# Side-chain replacements in an antibody against an L,D-TPase domain protein

The target is an L,D-TPase catalytic domain-containing protein from Bacillota, and the sequence used here may be just one domain of it. The site consists mostly of strands and the loops around them.

Target sequence: MNPIPQRKIMIRRSSRQIELYDGNQLLACYPCAVGKNATPTPLGNYAVSTKVINPGGAFGTRWLGLSLPDYGIHGTNKPSSIGTQASLGCIRMHNHHVEALYNQVGVGTPVVITE

The binder is an antibody Fv, made of heavy chain (HC) and light chain (LC) variable domains.

Starting design: VH: QVQLQQSGPRLVRPSQTLSLTCAISGDSISSEYAEWSWIRQSPSRGLEWLGRTYYDGDFENEYAVSVKSRITVNPDTSRNQFTLQLNSVTPEDTALYYCARTDGRSDFFALEYWGQGTLVTVSS VL: QSALTQPASVSGSPGQSITISCTGTSSDVLGDDGVTWYQQHPDKAPKVLLYYVSRRPSGVSSRFSGSKSGNTASLTISGLQAEDQADYHCSSVDSNSEWVFGGGTKLTVL

This is the structural model for those sequences.
């Protein structure tokens, strides 16, 4: 049995950043869009529930669904929104960033959303 | 409850345009993350996705490669409906046509709601 | 010529279990677990039966189960009933983000 890295995704809602960790080591940090004030991205402790390649449409090239129904981390065809509070609550990333993230995490990876 | 009600003519002559309408109730055509598709079904090709429209700040369209030179899908916010236009039809376009909806925010990357279907015959 | 291949027909007797396969014919399909199964009765639209390989929507019997190994997804129906007689379709999304369907499987309950 191979050792499994302790991968974790941290989403910093106030700074609109996604951080990828292996244990305590920061591996990558990506800008993101989060929910508008009227539809805020919910803080909490979640996990990756689903992984889908090429969902298309508004979701760009990758979907990482959260253990919270109707919420996910996904790509976008509207990259100008990255870094802002633009969504109905999902977390948007540049397509090449979410592709990199997708390849480094699996179903069950913890996802913590905090300020 | 989302419901999709189809309308349109069932007989179309070769070389003409096939035109179908899908009226939406229980949701808005401009609902973000919803995608509105046309699918057809024939004995020779089975189920075949044709294209979709969706709202993401403006309406975007995506079409299947096999029909993209002939297809238009038009959203209509004032009537809360969307249409299929398929140009230059041949008898090979004879099929049972469906409209359908997905909600990409759910883990359901699936066609969840379907219209009742419209059998369109292309014949001279 | 579908990118997803299903058997044209399967049959079983009430109470038995049957399995319907769905195999990707290229690397462009079934590269993830975004596999959906639809049940279609005559003169009706397809209805989602399973999504994401094996998840059941509310109201779908636990007699329906799904699995995937490599590029082959499987739908298993246990405790077969007369009402299960229908067409079954698998679907996935290809590298062009287009929905692709298998050719369909007609299930006959004997």
């Amino acid at each position: 049995m191979n050792p499994i890295p302790q991968r974790k995704i941290m989403i910093r809602r106030s700074s609109r950043q996604i951080e990828l960790y292996d244990g305590n080591q920061l591996l990558a940090c990506y800008p993101c869009a989060v929910g508008k004030n009227a539809t805020p991205t919910p803080l909490g402790n979640y996990a990756v529930s689903t992984k889908v390649i090429n969902p298309g449409g508004a979701f760009g090239t990758r979907w990482l669904g959260l253990s919270l129904p109707d919420y996910g981390i996904h790509g976008t065809n509207k990259p100008s929104s990255i870094g802002t509070q633009a969504s109905l609550g999902c977390i948007r990333m540049h397509n090449h960033h979410v592709e990199a993230l997708y390849n480094q995490v699996g179903v069950g990876t913890p996802v913590v959303i905090t300020e | 409850q989302v419901q999709l009600q189809q309308s349109g003519p069932r007989l179309v002559r070769p070389s003409q345009t096939l035109s179908l309408t899908c009226a939406i109730s229980g949701d808005s055509i401009s609902s973000e993350y919803a995608e509105w598709s046309w699918i057809r079904q024939s004995p020779s090709r089975g189920l075949e996705w044709l294209g979709r429209t969706y709202y993401d700040g403006d309406f975007e369209n995506e079409y299947a490669v096999s029909v993209k030179s002939r297809i238009t899908v038009n959203p209509d916010t004032s009537r809360n409906q969307f249409t299929l236009q398929l140009n230059s039809v041949t008898p090979e376009d004879t099929a049972l046509y469906y409209c359908a909806r997905t909600d990409g925010r759910s883990d359901f990357f699936a066609l969840e709601y379907w219209g009742q279907g419209t059998l369109v015959t292309v014949s001279s | 010529q579908s990118a997803l291949t299903q058997p044209a027909s399967v049959s079983g007797s009430p109470g038995q279990s049957i399995t319907i396969s769905c195999t990707g014919t290229s690397s462009d399909v079934l590269g993830d677990d975004g596999v959906t199964w639809y049940q279609q009765h005559p003169d009706k639209a397809p209805k989602v039966l399973l999504y994401y390989v094996s998840r059941r929507p509310s109201g779908v019997s636990s007699r329906f189960s799904g699995s995937k190994s490599g590029n082959t997804a499987s739908l298993t129906i246990s405790g077969l009933q007369a009402e299960d007689q229908a067409d079954y379709h698998c679907s996935s999304v290809d590298s062009n983000s287009e929905w692709v369907f298998g050719g369909g499987t007609k299930l006959t309950v004997l």

Numbering runs sequentially along each chain and follows no antibody scheme. Binder residues carry the prefix HC or LC, and all others belong to the target.

At the start, the LC lies along the target stretch from S49 to N54. The HC covers V52, P55 and W63, the loop from G57 to F59, and D70, K78 and L88. All structures and binding effects described here come from computation, not experiment. Each mutant is made from, and compared with, the current lead, meaning the best design so far.

## LC Y52D

Would I regret ordering LC Y52D? Probably; predicted binding gets far worse.

In CDR-L2, LC Y52 rests against T50 and hydrogen bonds to the backbone of K51. Aspartate is much shorter and, when charged, has no side-chain hydrogen to donate, so it plausibly does neither job. The mutant has no reliable pose in which to check this.

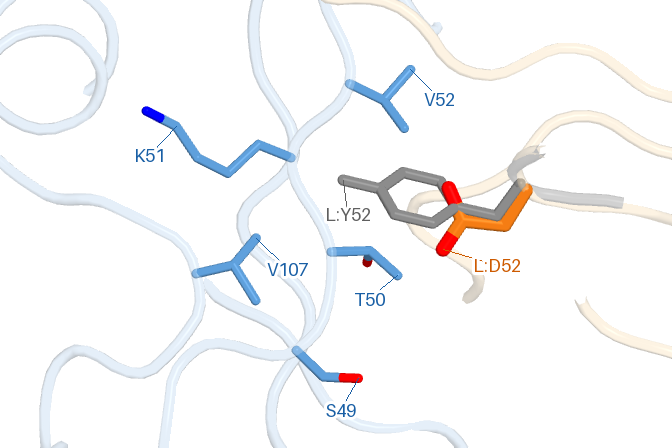
LC Y52D overlaid on the earlier pose near T50 and K51, with the old side chain gray, the new one orange and target residues blue. Dashes in these pictures mark polar contacts in a single prediction; the text goes by what most predictions agree on, which may be fewer bonds.

## LC R55S

Which tag fits LC R55S: better, worse or tie? Worse, and by a large predicted margin.

LC R55, also in CDR-L2, hydrogen bonds to the backbone of S49. The mutant cannot be placed on the target with confidence. Serine can form hydrogen bonds too, but probably lacks the reach for this one.

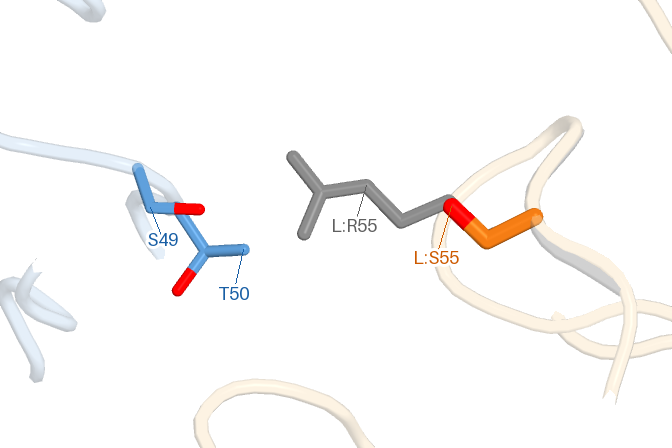
LC R55S laid onto the earlier pose beside target S49 and T50.

## LC D32K

True or false: LC D32K is expected to bind less tightly than the current lead? True, far less tightly.

LC D32 in CDR-L1 sits against V52 and I53 and hydrogen bonds to the I53 backbone. Lysine reverses the charge and cannot accept a hydrogen bond from a backbone NH, which may explain why no dependable complex emerges.

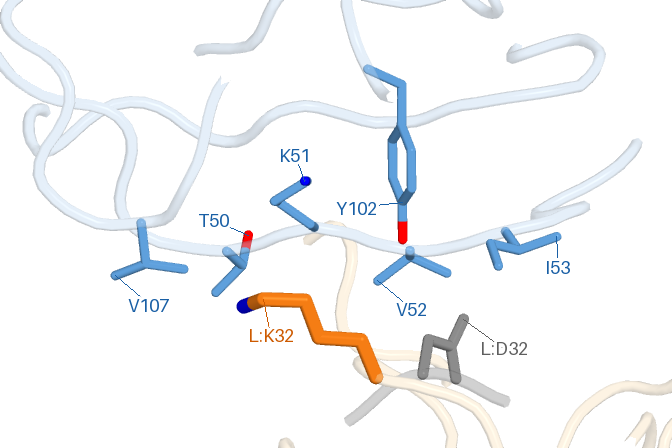
LC D32K superimposed on the earlier pose, with target K51, V52, I53 and Y102.

## HC D56P

Is HC D56P an order I would regret? Probably; modelled binding gets worse.

HC D56 in CDR-H2 packs against A58 and K78, whereas proline only grazes A58, N77 and K78. The salt bridge from HC D58 to K78 also disappears, as does the hydrogen bond from framework residue HC E62 to the G57 backbone. Proline restricts backbone geometry, so it may shift the loop and take these neighbours out of position.

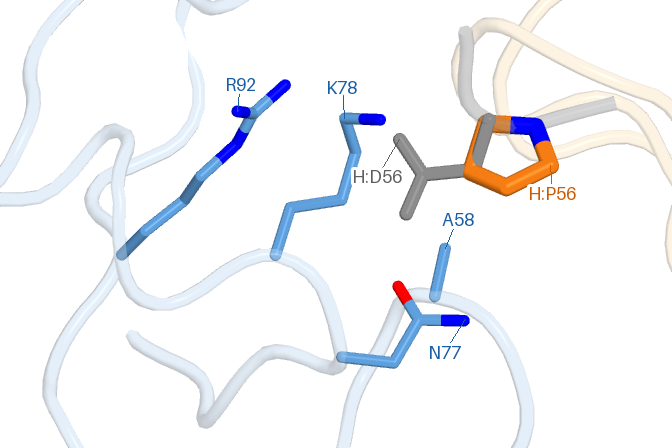
HC D56P with target A58, N77, K78 and R92.

## LC D32M

Is LC D32M better, worse or a tie? Worse, with a large drop in predicted binding.

Methionine might seem a good match for the nonpolar V52 and I53, but it gives up the carboxylate that bonds to the I53 backbone, and the mutant finds no convincing pose. Together with the lysine result, this suggests that the position needs a short hydrogen-bond acceptor.

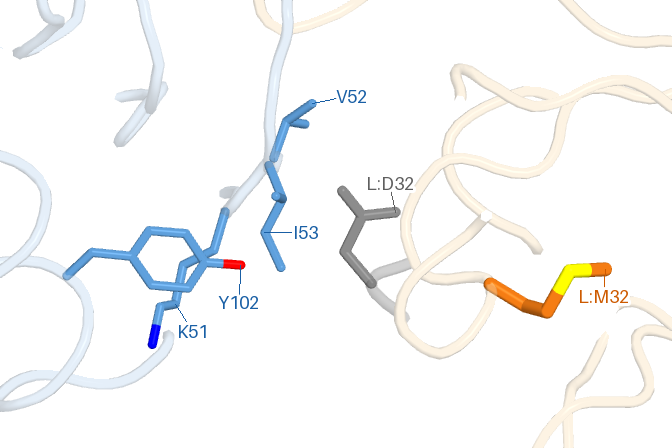
LC D32M placed on the earlier pose near target K51, V52 and I53.

## HC Y33W

True or false: HC Y33W has weaker predicted binding than the current lead? True, it is weaker.

HC Y33 in CDR-H1 touches both F59 and L88. Tryptophan keeps the contact with L88 but loses F59. The larger ring system probably fits the space between them less well, even though it is still aromatic.

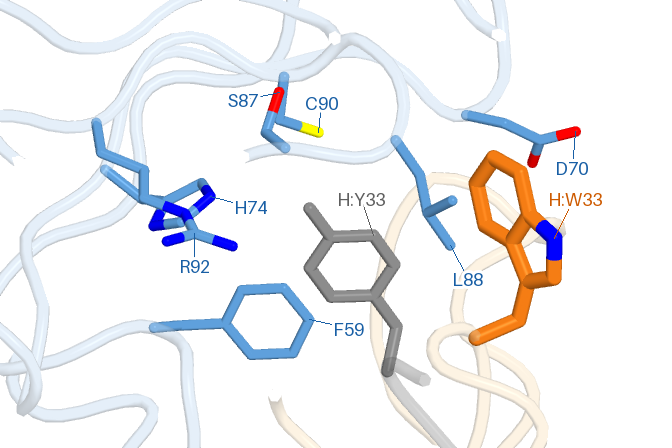
HC Y33W among target F59, H74, L88 and C90.

## HC Y54S

Would I be sorry to have ordered HC Y54S? Probably; computed binding falls sharply.

The ring of HC Y54 in CDR-H2 lies on G57 and A58, small residues that leave the target backbone accessible to a flat side chain. Serine makes no lasting contact with the target, and HC R105 also loses its packing against D70. Removing the ring seems to loosen the fit beyond its own patch.

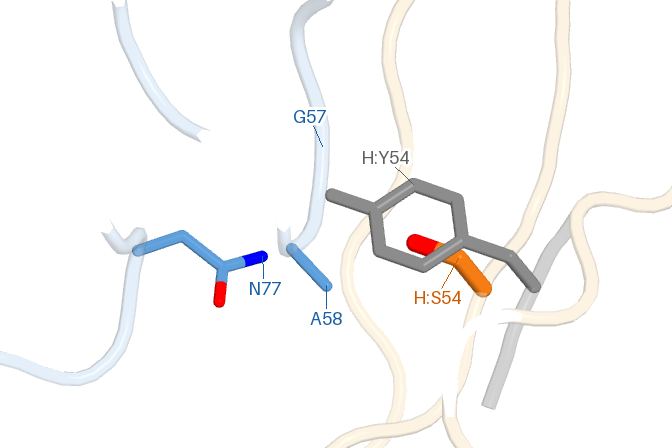
HC Y54S beside target G57, A58 and N77.

## LC D33E

How would you tag LC D33E: better, worse or tie? Worse; it is predicted to bind far more weakly.

LC D33 in CDR-L1 only brushes K51, and glutamate keeps the charge while adding a methylene group. Even so, the mutant has no trustworthy pose. The contacts do not explain so large a loss.

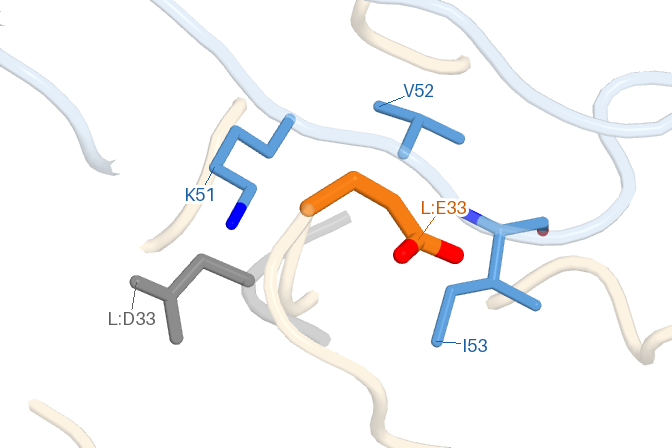
LC D33E overlaid on the earlier pose with target K51, V52 and I53.

## HC D56K

True or false: HC D56K is modelled to hold the target less tightly than the current lead does? True, much less tightly.

HC D56 lies against A58 and K78, and the nearby HC D58 and HC E60 form salt bridges with K78. The replacement brings a long, positive side chain up to that target lysine. Repulsion or poor fit is a reasonable inference, though the mutant's placement is uncertain.

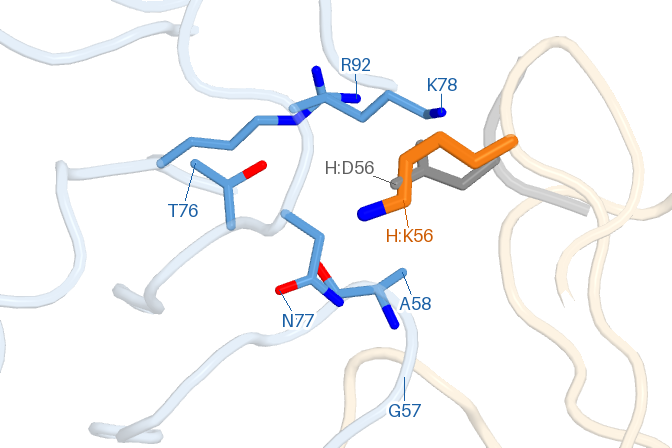
HC D56K set on the earlier pose near target A58, N77, K78 and R92.

## HC D56N

Is HC D56N something I would regret ordering? Probably; expected binding is far worse.

Asparagine is close to aspartate in size and might be thought to keep the packing on A58 and K78, yet no reliable pose results. It lacks the negative charge, as do proline and lysine, which suggests that an acidic group near K78 matters here.

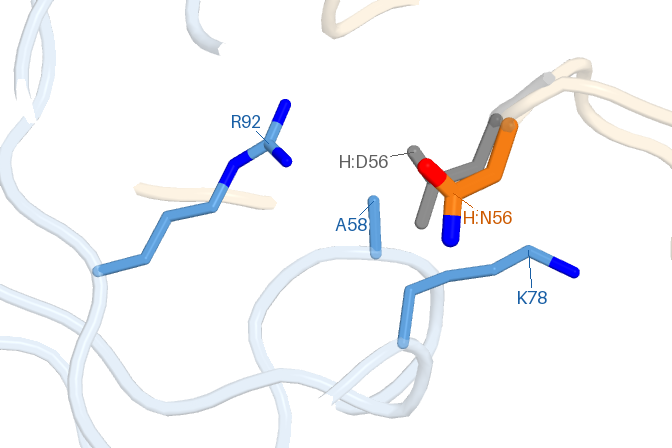
HC D56N laid onto the earlier pose with target A58, K78 and R92.

## HC F109M

Better, worse or tie for HC F109M? Worse, with a steep fall in predicted binding.

In the current lead, HC F109 of CDR-H3 sits on a nonpolar patch formed by V52, P55 and W63. Methionine is also nonpolar but is more flexible, and the mutant cannot be docked with confidence. With the surrounding binder residues as they are, the ring may be needed to hold this patch.

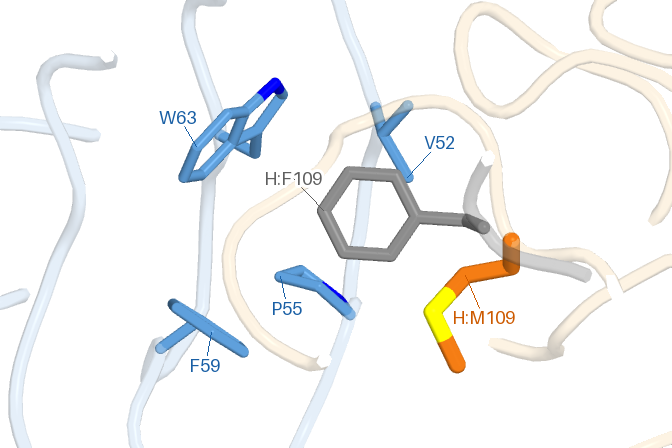
HC F109M superimposed on the earlier pose by target V52, P55, F59 and W63.

## HC F109N

True or false: HC F109N weakens computed binding relative to the current lead? True, and greatly.

Asparagine puts a small polar amide where the ring meets V52, P55 and W63, and no dependable complex is found. Burying an amide against nonpolar groups costs it hydrogen bonds to water, a likely reason for the loss.

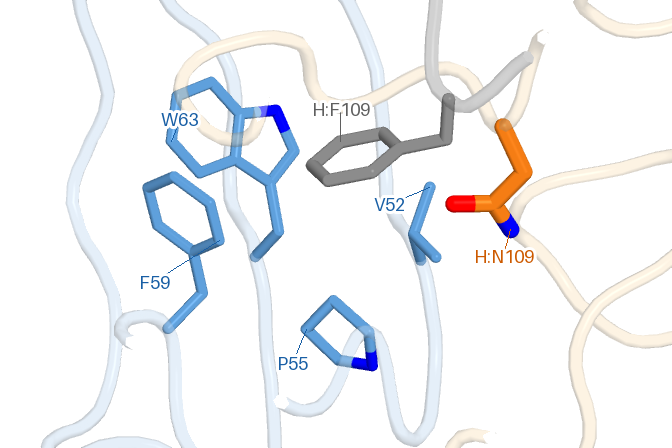
HC F109N placed on the earlier pose by target V52, P55, F59 and W63.

## HC R105Y

Would ordering HC R105Y be a cause for regret? Probably; predicted binding is much poorer.

HC R105 in CDR-H3 rests against the acidic D70. Tyrosine exchanges a flexible, positive side chain for a rigid, neutral ring. Lost attraction or crowding could be responsible, but the mutant's pose is too uncertain to say which.

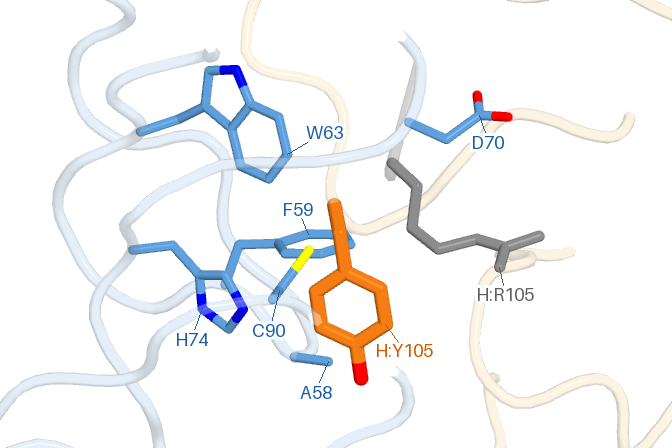
HC R105Y overlaid on the earlier pose among target F59, W63, D70 and H74.

## HC R52K

Which describes HC R52K: better, worse or tie? Worse, by a wide margin in the prediction.

HC R52 in CDR-H2 makes only glancing contact with P55 and G57. Lysine preserves the charge, but the mutant settles into no convincing pose. Such light contacts do not account for the result, although arginine might help support the antibody's own loops.

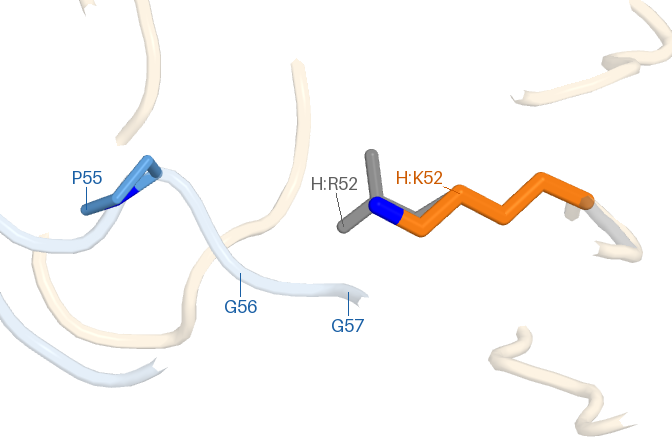
HC R52K set on the earlier pose near target P55, G56 and G57.

## LC G34A

True or false: LC G34A is predicted to bind less tightly than the current lead? False; it is predicted to bind more tightly.

LC G34 in CDR-L1 has no stable contact with the target, while the alanine methyl group packs against V52. It probably fills a small nonpolar gap and may also stiffen the loop. The gain comes even though HC D56 loses its contact with A58. This mutant takes over from the starting design as the current lead.

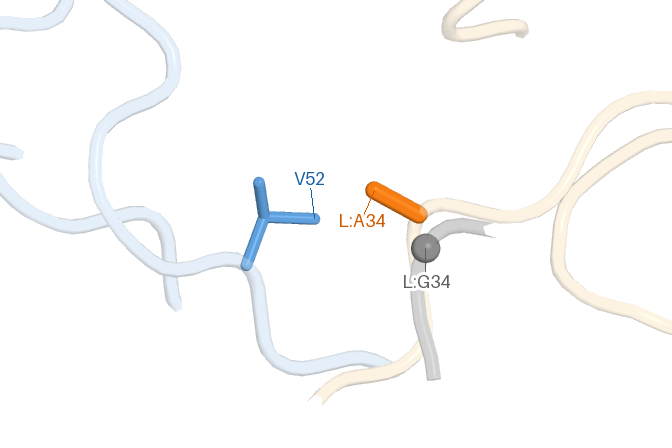
LC G34A next to target V52.

## HC F109M on the LC G34A background

With LC G34A in place, would I regret ordering HC F109M? No, it improves predicted binding.

In this lead, HC F109 packs only against P55. Methionine instead reaches T50 and V52, and the neighbouring HC F108 gains contact with F59 and W63. These gains seem to outweigh the loss of the lead's contact between LC D33 and T50 and its hydrogen bond from LC Y52 to W63.

The same replacement fares far worse in the starting design, so its effect depends on LC G34A. Alanine may alter the fit around V52 enough for a flexible side chain to suit it. LC G34A/HC F109M becomes the current lead.

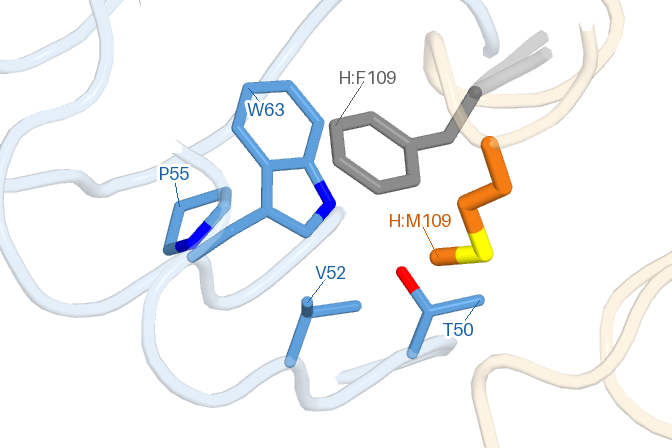
HC F109M with target T50, V52, P55 and W63.

## LC D94N

Does LC D94N rate as better, worse or a tie? A tie; modelled binding is about the same.

LC D94 in CDR-L3 only skims N54, and asparagine does likewise, so the charge appears to matter little here. The replacement is not carried forward.

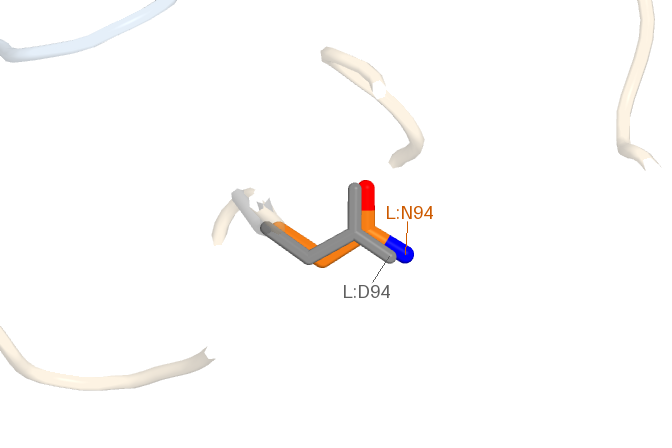
LC D94N, with no target residue close enough to be drawn.

## The resulting design and what the target wants

The best design overall is LC G34A/HC F109M. It is predicted to bind far better than the starting design, and its interface is modelled with confidence.

Final design: VH: QVQLQQSGPRLVRPSQTLSLTCAISGDSISSEYAEWSWIRQSPSRGLEWLGRTYYDGDFENEYAVSVKSRITVNPDTSRNQFTLQLNSVTPEDTALYYCARTDGRSDFMALEYWGQGTLVTVSS VL: QSALTQPASVSGSPGQSITISCTGTSSDVLGDDAVTWYQQHPDKAPKVLLYYVSRRPSGVSSRFSGSKSGNTASLTISGLQAEDQADYHCSSVDSNSEWVFGGGTKLTVL

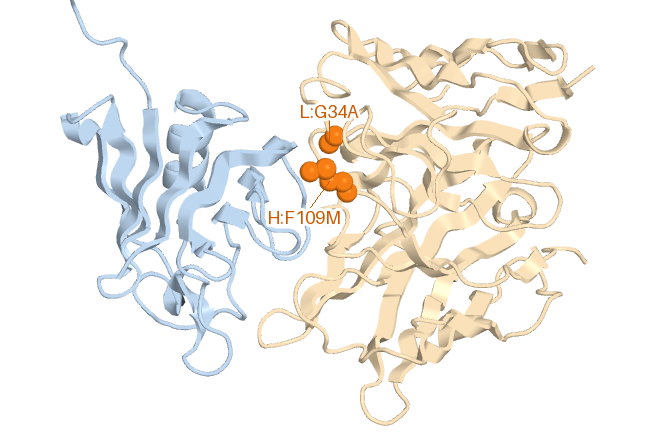
The whole final complex, with the target pale blue, the binder pale orange and the side chains of LC G34A/HC F109M as orange spheres.

Along the target stretch from S49 to I53, the predictions favor side chains that can hydrogen bond to backbone: the long LC R55, the aromatic LC Y52 and the short, acidic LC D32. Around V52 they favor nonpolar packing from a small alanine at LC 34 and, only once that alanine is present, methionine at HC 109. In that pairing, HC F108 covers F59 and W63.

On the target's loops, the predictions favor tyrosine at HC 33 against F59 and L88, tyrosine at HC 54 over G57 and A58, and arginine at HC 105 beside D70. K78 is met by the acidic cluster of HC D56, HC D58 and HC E60.

The predictions argue against removing the charge at HC 56, shortening LC Y52, LC R55 or HC Y54, enlarging HC Y33, or placing a polar amide at HC 109. They also favor keeping HC R52 and LC D33, where even charge-preserving replacements fare badly despite little contact with the target in the starting design.